# Substitutions at a nanobody interface with a CBS domain protein

An arginine projected from a helix of the target, a CBS domain-containing protein from Rhodobacterales, amid a mix of charged and hydrophobic side chains. The binder modeled against this site was a nanobody (VHH).

Target sequence: MRDVHQIMQSDVTIITPDTTAQAVAALMQARNIGFVPVCENRRPVGVVTDRDIVLRLMCRTGLGADMSVGQIMSEPVITCRADDSISHGAGIMGDYQIRRLIVCDDDGQIVGILSLGDIARDVCEKTAGETLGEIVEFR

Starting nanobody: QVQLQESGGGLVQAGGSLRLSCKASGIILSHYETTWYRQAPGKERELVALIFATGFIETVDSVKGRFTISRDNVQNTVYLEMNNLKPEDTAVYYCNADNGYFDADYWGQGTQVTVSS

Numbering ran sequentially along each chain, not by an antibody scheme, and residues belong to the nanobody unless marked as the target's. At the start, E33 formed a salt bridge with that arginine, target R56. E58 paired with target R60, D98 and D105 paired with target R51, and Y101 lay against target F35, V47, I78 and I98.

All structures were computed, and every binding outcome was a prediction from the modeled interface rather than a measurement. Each variant was compared with the parent sequence, the best design up to that point.

## Variant 1

H31→F/F102→N/D103→E was predicted to diminish binding. H31 had rested on target P76 and F102 on target I98, while D103 grazed target R99. The variant could not be placed reliably, so lost hydrophobic contact at 102 was only a possible cause.

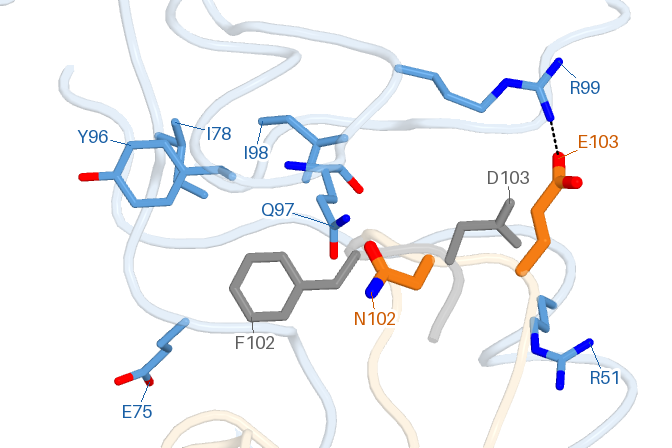
F102→N/D103→E near target I98 and R99, with old side chains gray, new ones orange and target residues blue. The close-ups each come from a single predicted structure, whose polar contacts are dashed; only those that persist from model to model count as bonds in the text.

## Variant 2

E33→W/D98→E was predicted to boost binding and became the parent sequence. In CDR1, W33 traded a salt bridge for packing on target D52, R56, L57 and I72, plus a hydrogen bond to the target I72 backbone. In CDR3, D98 had sat near the like charge of target D52, whereas the longer E98 bridged target R56 and R60. The pose shifted, and E58 and D105 lost their salt bridges. Either substitution could have supplied the gain.

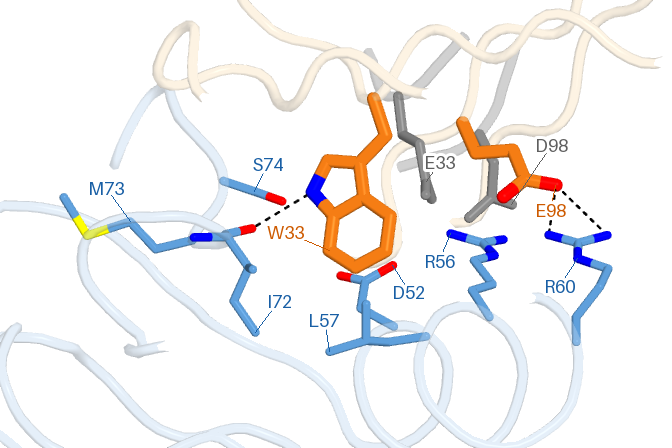
E33→W/D98→E with target D52, R56, L57, R60 and I72.

## Variant 3

G100→S left predicted binding about the same. The glycine backbone had hydrogen-bonded to target D52. Serine also bonded to that residue and touched target T49, but W33 lost target L57, perhaps offsetting the addition.

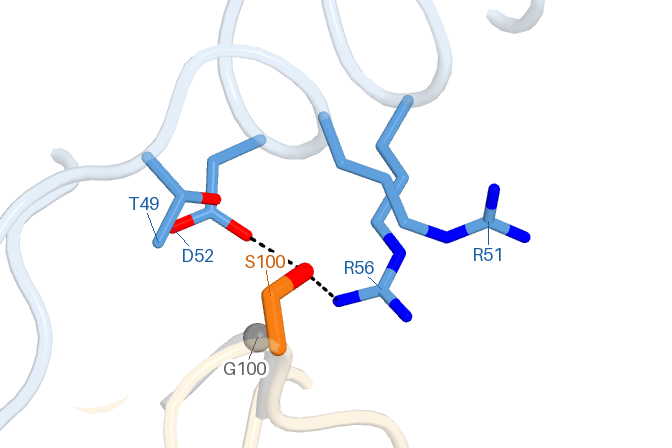
G100→S beside target T49 and D52.

## Variant 4

A53→E was predicted to diminish binding sharply. The small CDR2 alanine had only brushed target M73, S74 and E75. No dependable pose emerged for glutamate, leaving crowding or repulsion from target E75 as conjecture.

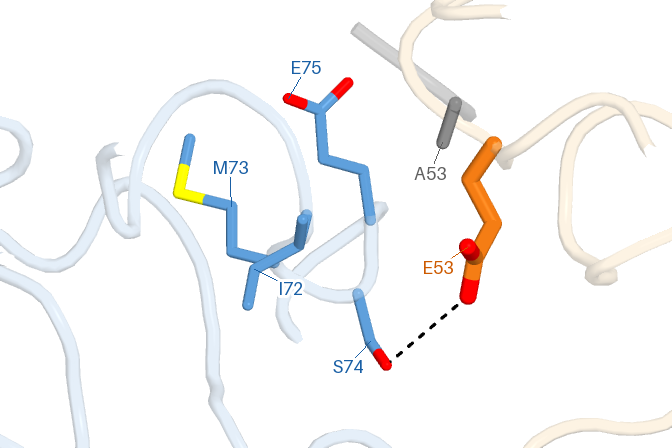
A53→E near target M73, S74 and E75.

## Variant 5

A predicted boost in binding followed N99→S, which was carried forward. Asparagine had hydrogen-bonded to the backbone of target E75, while serine made only glancing contacts. Elsewhere, Y101 gained target S74 and D103 paired with target R99, although H31 and Y37 lost contacts. The smaller side chain may have let CDR3 settle better.

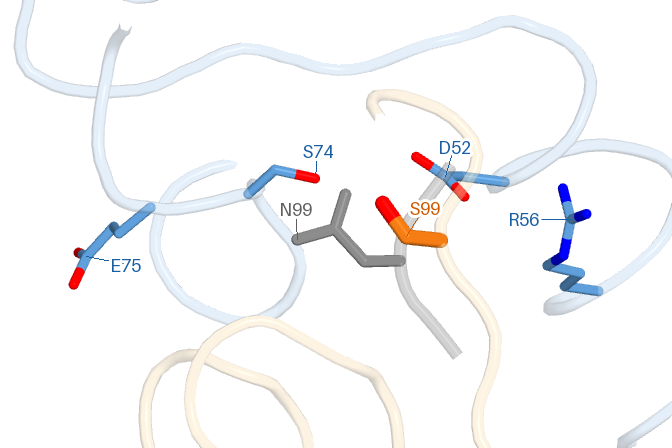
N99→S among target D52, R56, S74 and E75.

## Variant 6

With A53→V/F56→K/S99→E, predicted binding was greatly diminished. F56 had covered target M67 and Q71, while A53 and S99 scarcely reached the target. Without a trustworthy pose, the loss could not be traced to particular contacts.

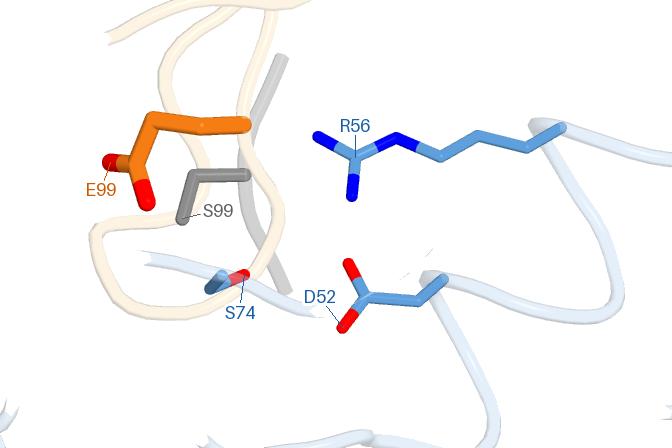
S99→E near target D52, R56 and S74.

## Variant 7

N96→Q/S99→L/F102→L was expected to diminish binding severely. Of these CDR3 residues, only F102 had made substantial contact, with target I98. Removing its ring or enlarging residue 99 might have hurt, but the variant's placement was too uncertain to tell.

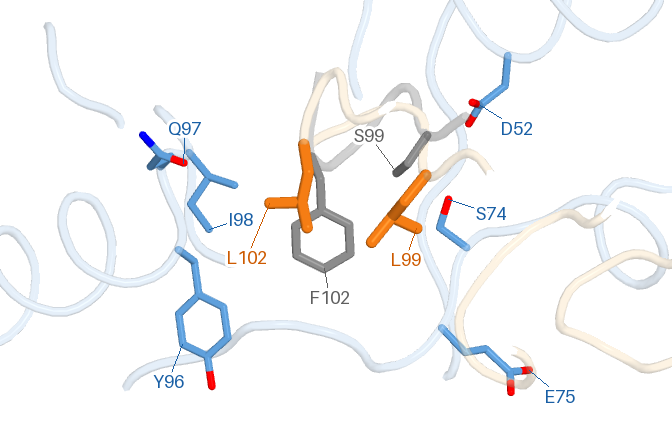
S99→L/F102→L with target D52, S74, Y96 and I98.

## Variant 8

F56→L/F102→Y diminished predicted binding. Y102 kept target I98 and added target Y96, whereas L56 kept target Q71 but lost target M67. Aromatic rings pack well against methionine, so that loss may have outweighed the new contacts.

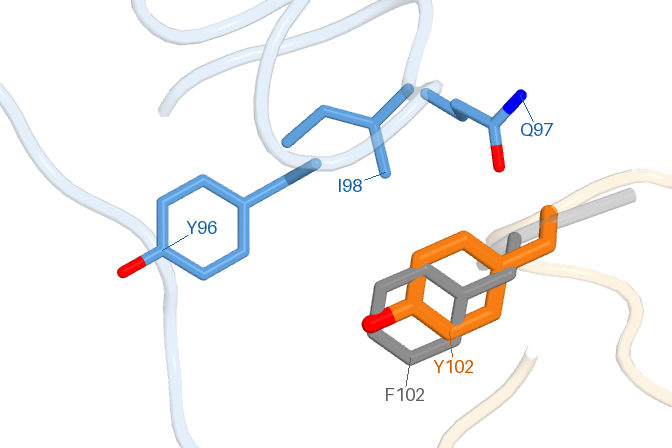
F102→Y beside target Y96, Q97 and I98.

## Variant 9

A53→E, now on the parent sequence carrying S99, was again predicted to diminish binding greatly. This time glutamate formed a salt bridge with target R56 and lay against target S74. However, W33 lost target L57, L47 lost target T61 and E58 lost target M67, suggesting that the charge pair came at the expense of packing.

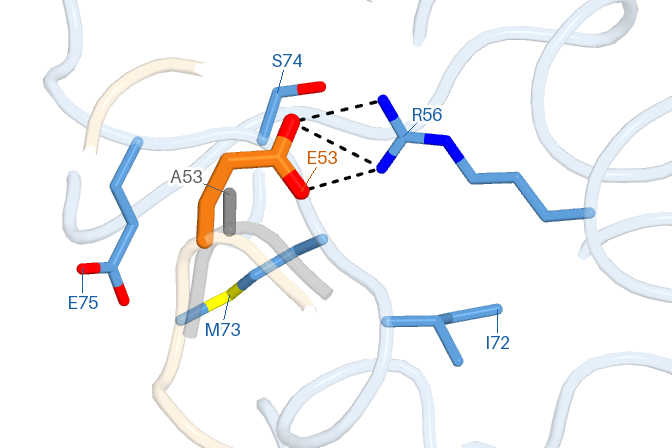
A53→E with target R56 and S74.

## Variant 10

W33→L/A53→E/G100→S was predicted to boost binding, and all three substitutions entered the parent sequence. L33 retained only target R56 from tryptophan's broad footprint. E53 bridged that arginine, and S100 hydrogen-bonded to target T49 and D52. F52 also gained target R56, while L47 and L50 met target R60.

Alongside W33, E53 had been harmful and S100 neutral. The smaller leucine plausibly made room for the glutamate, though no variant tested W33→L alone.

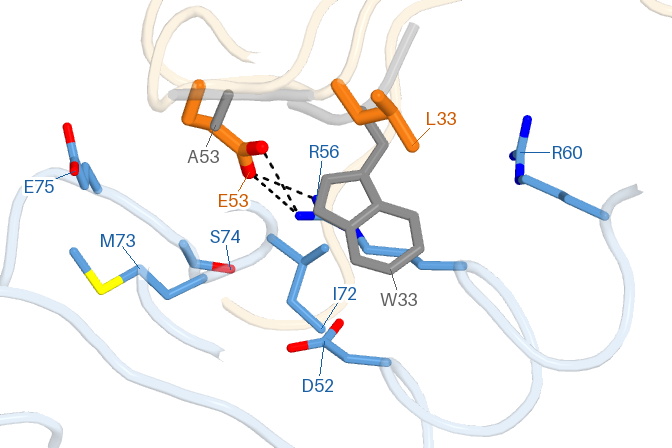
W33→L/A53→E around target D52, R56, R60 and I72.

## Variant 11

Predicted binding held roughly steady with H31→Y/E58→T. Y31 rested on target P76 and T58 on target L63, as their predecessors had, which suggested some tolerance at both positions.

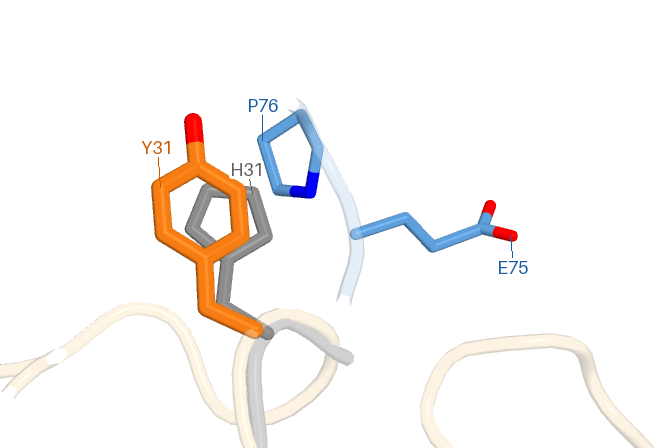
H31→Y beside target E75 and P76.

## Variant 12

S99→H was predicted to diminish binding steeply. Serine had lightly touched target R56 and S74, and histidine yielded no reliable pose. Together with the earlier substitutions at 99, this suggested little room for a larger side chain.

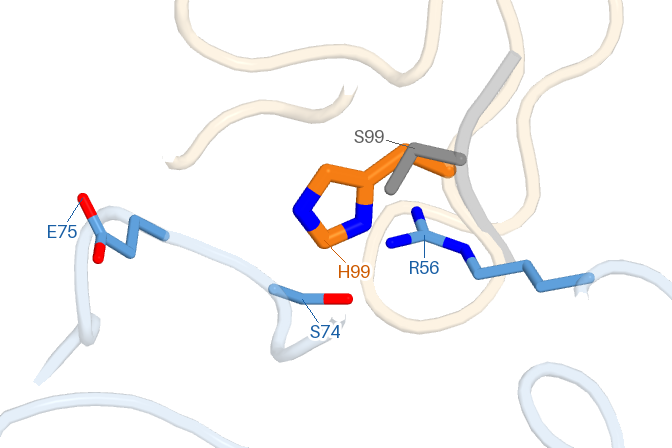
S99→H near target R56, S74 and E75.

## Variant 13

L33→G/E98→I greatly diminished computed binding. Glycine gave up leucine's packing on target R56, and isoleucine kept the backbone hydrogen bond to that arginine but lost the salt bridge. Stripping both side-chain contacts from one partner probably explained the drop, though their shares were unknown.

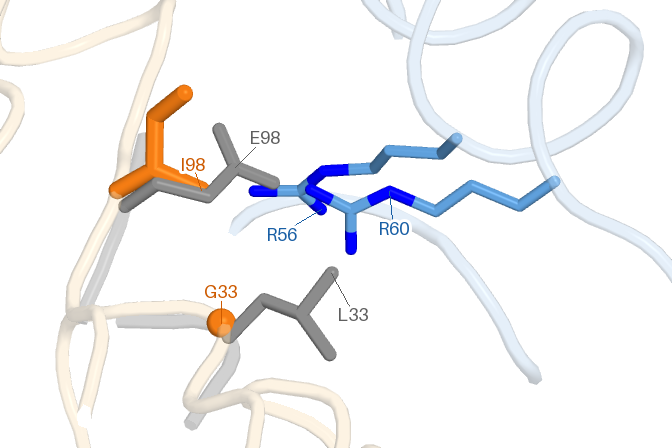
L33→G/E98→I with target R56 and R60.

## Variant 14

L33→E made little difference to predicted binding. Salt bridges to target R56 and R60 replaced leucine's packing, while E98 lost its backbone hydrogen bond to target R56. That loss, and the cost of removing water from a charge, may have canceled the gain.

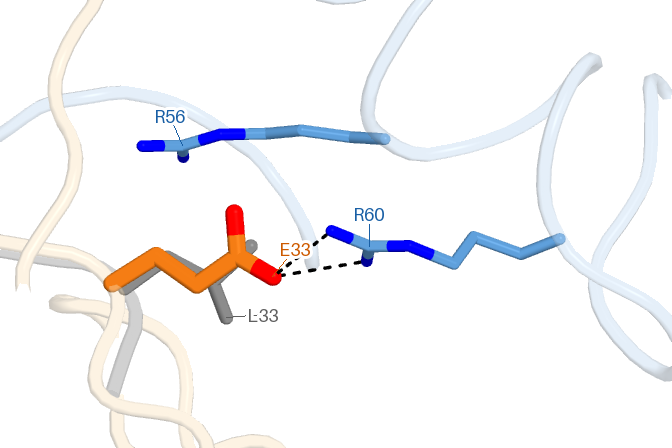
L33→E beside target R56 and R60.

## Variant 15

Binding was expected to diminish with T35→W/F56→T/D103→L. W35 spread over target R56, R60 and T61, and L103 reached target R99, where the old residues had hardly made contact. T56 hydrogen-bonded to the backbone of target Q71 but lost target M67. As in variant 8, the missing ring was a possible cause.

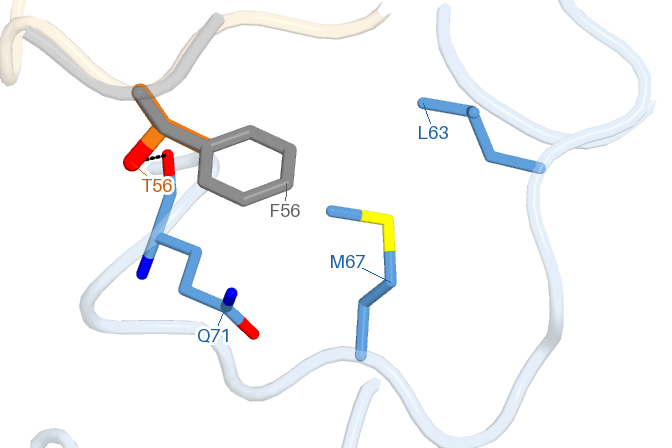
F56→T near target L63, M67 and Q71.

## Variant 16

T54→L/D103→L was predicted to diminish binding. L54 kept target M73 and E75 but lost threonine's packing on target Q71 and hydrogen bond to its backbone. New contacts from L103 to target Q97 and R99 apparently did not compensate.

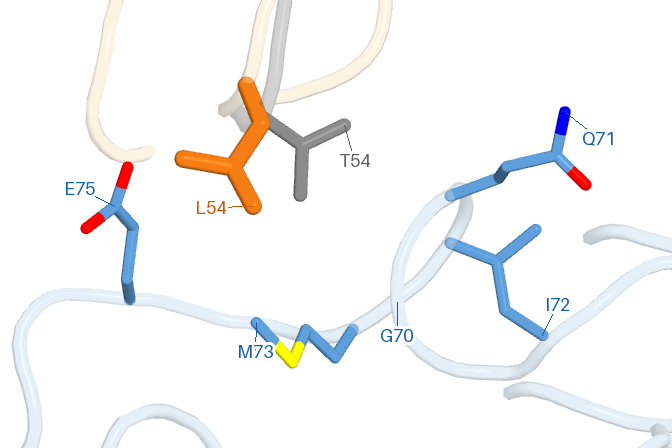
T54→L with target Q71, M73 and E75.

## Variant 17

E58→F boosted predicted binding and was kept. Glutamate, without a salt bridge since variant 2, had lain against target L63. Phenylalanine covered both target G62 and L63, while F52 let go of the latter. A nonpolar ring probably suited this loop better than an unpaired charge.

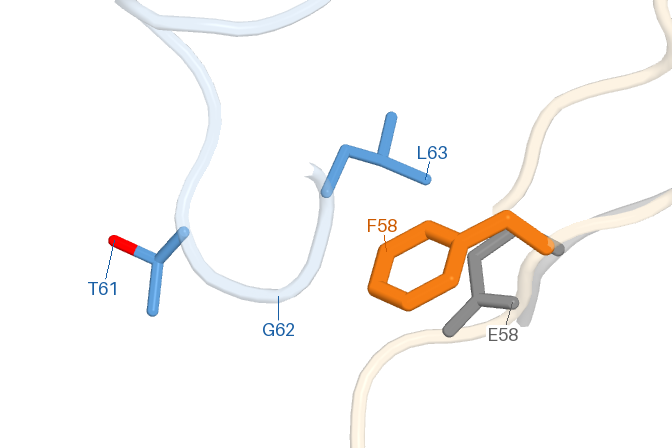
E58→F beside target T61, G62 and L63.

## Variant 18

For L33→F/F56→R, the prediction was greatly diminished binding. F33 added target R60, and the new arginine kept target M67 and Q71, hydrogen-bonding to the latter. Yet L50 lost target R60, F58 lost target G62 and E98 lost its backbone bond to target R56. Bulk at 33 or charge at 56 may have disturbed these neighbors.

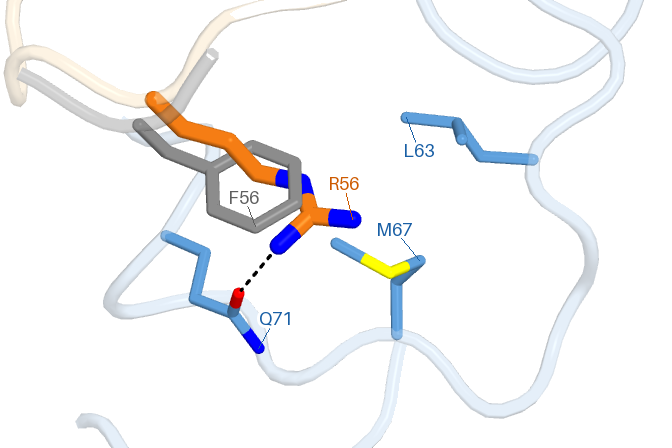
F56→R near target L63, M67 and Q71.

## The final design and what the target favored

Variant 17 was the best overall, differing from the start by E33→L/A53→E/E58→F/D98→E/N99→S/G100→S. It was predicted to bind far better than the starting nanobody, with moderate confidence in the modeled interface.

Final nanobody: QVQLQESGGGLVQAGGSLRLSCKASGIILSHYLTTWYRQAPGKERELVALIFETGFIFTVDSVKGRFTISRDNVQNTVYLEMNNLKPEDTAVYYCNAESSYFDADYWGQGTQVTVSS

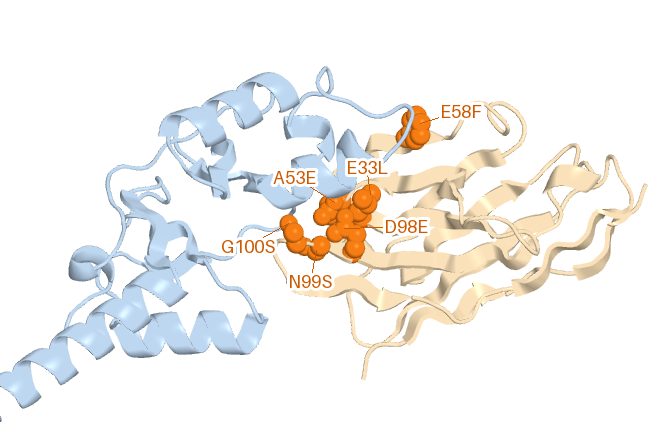
The final complex, with the target pale blue, the nanobody pale orange and side chains that differ from the start as orange spheres.

The predictions favored surrounding target R56 with both acids, E53 and E98, and nonpolar side chains, L33 and F52. In CDR2, they favored phenylalanines at 56 and 58 against target M67 and L63, and a hydrogen-bonding threonine at 54 beside target Q71. In CDR3, they favored a small residue at 99, with S100 bonding to target T49 and D52. Aromatic Y101, which was never varied, and F102 covered the hydrophobic patch around target I78 and I98.

The predictions argued against bulk at 99 and against combining E53 with a large aromatic at 33. Variants that removed F56, F102, T54 or E98 also fared worse, though always with other substitutions present. Extra salt bridges or hydrogen bonds were no assurance of a predicted gain when nearby packing was lost.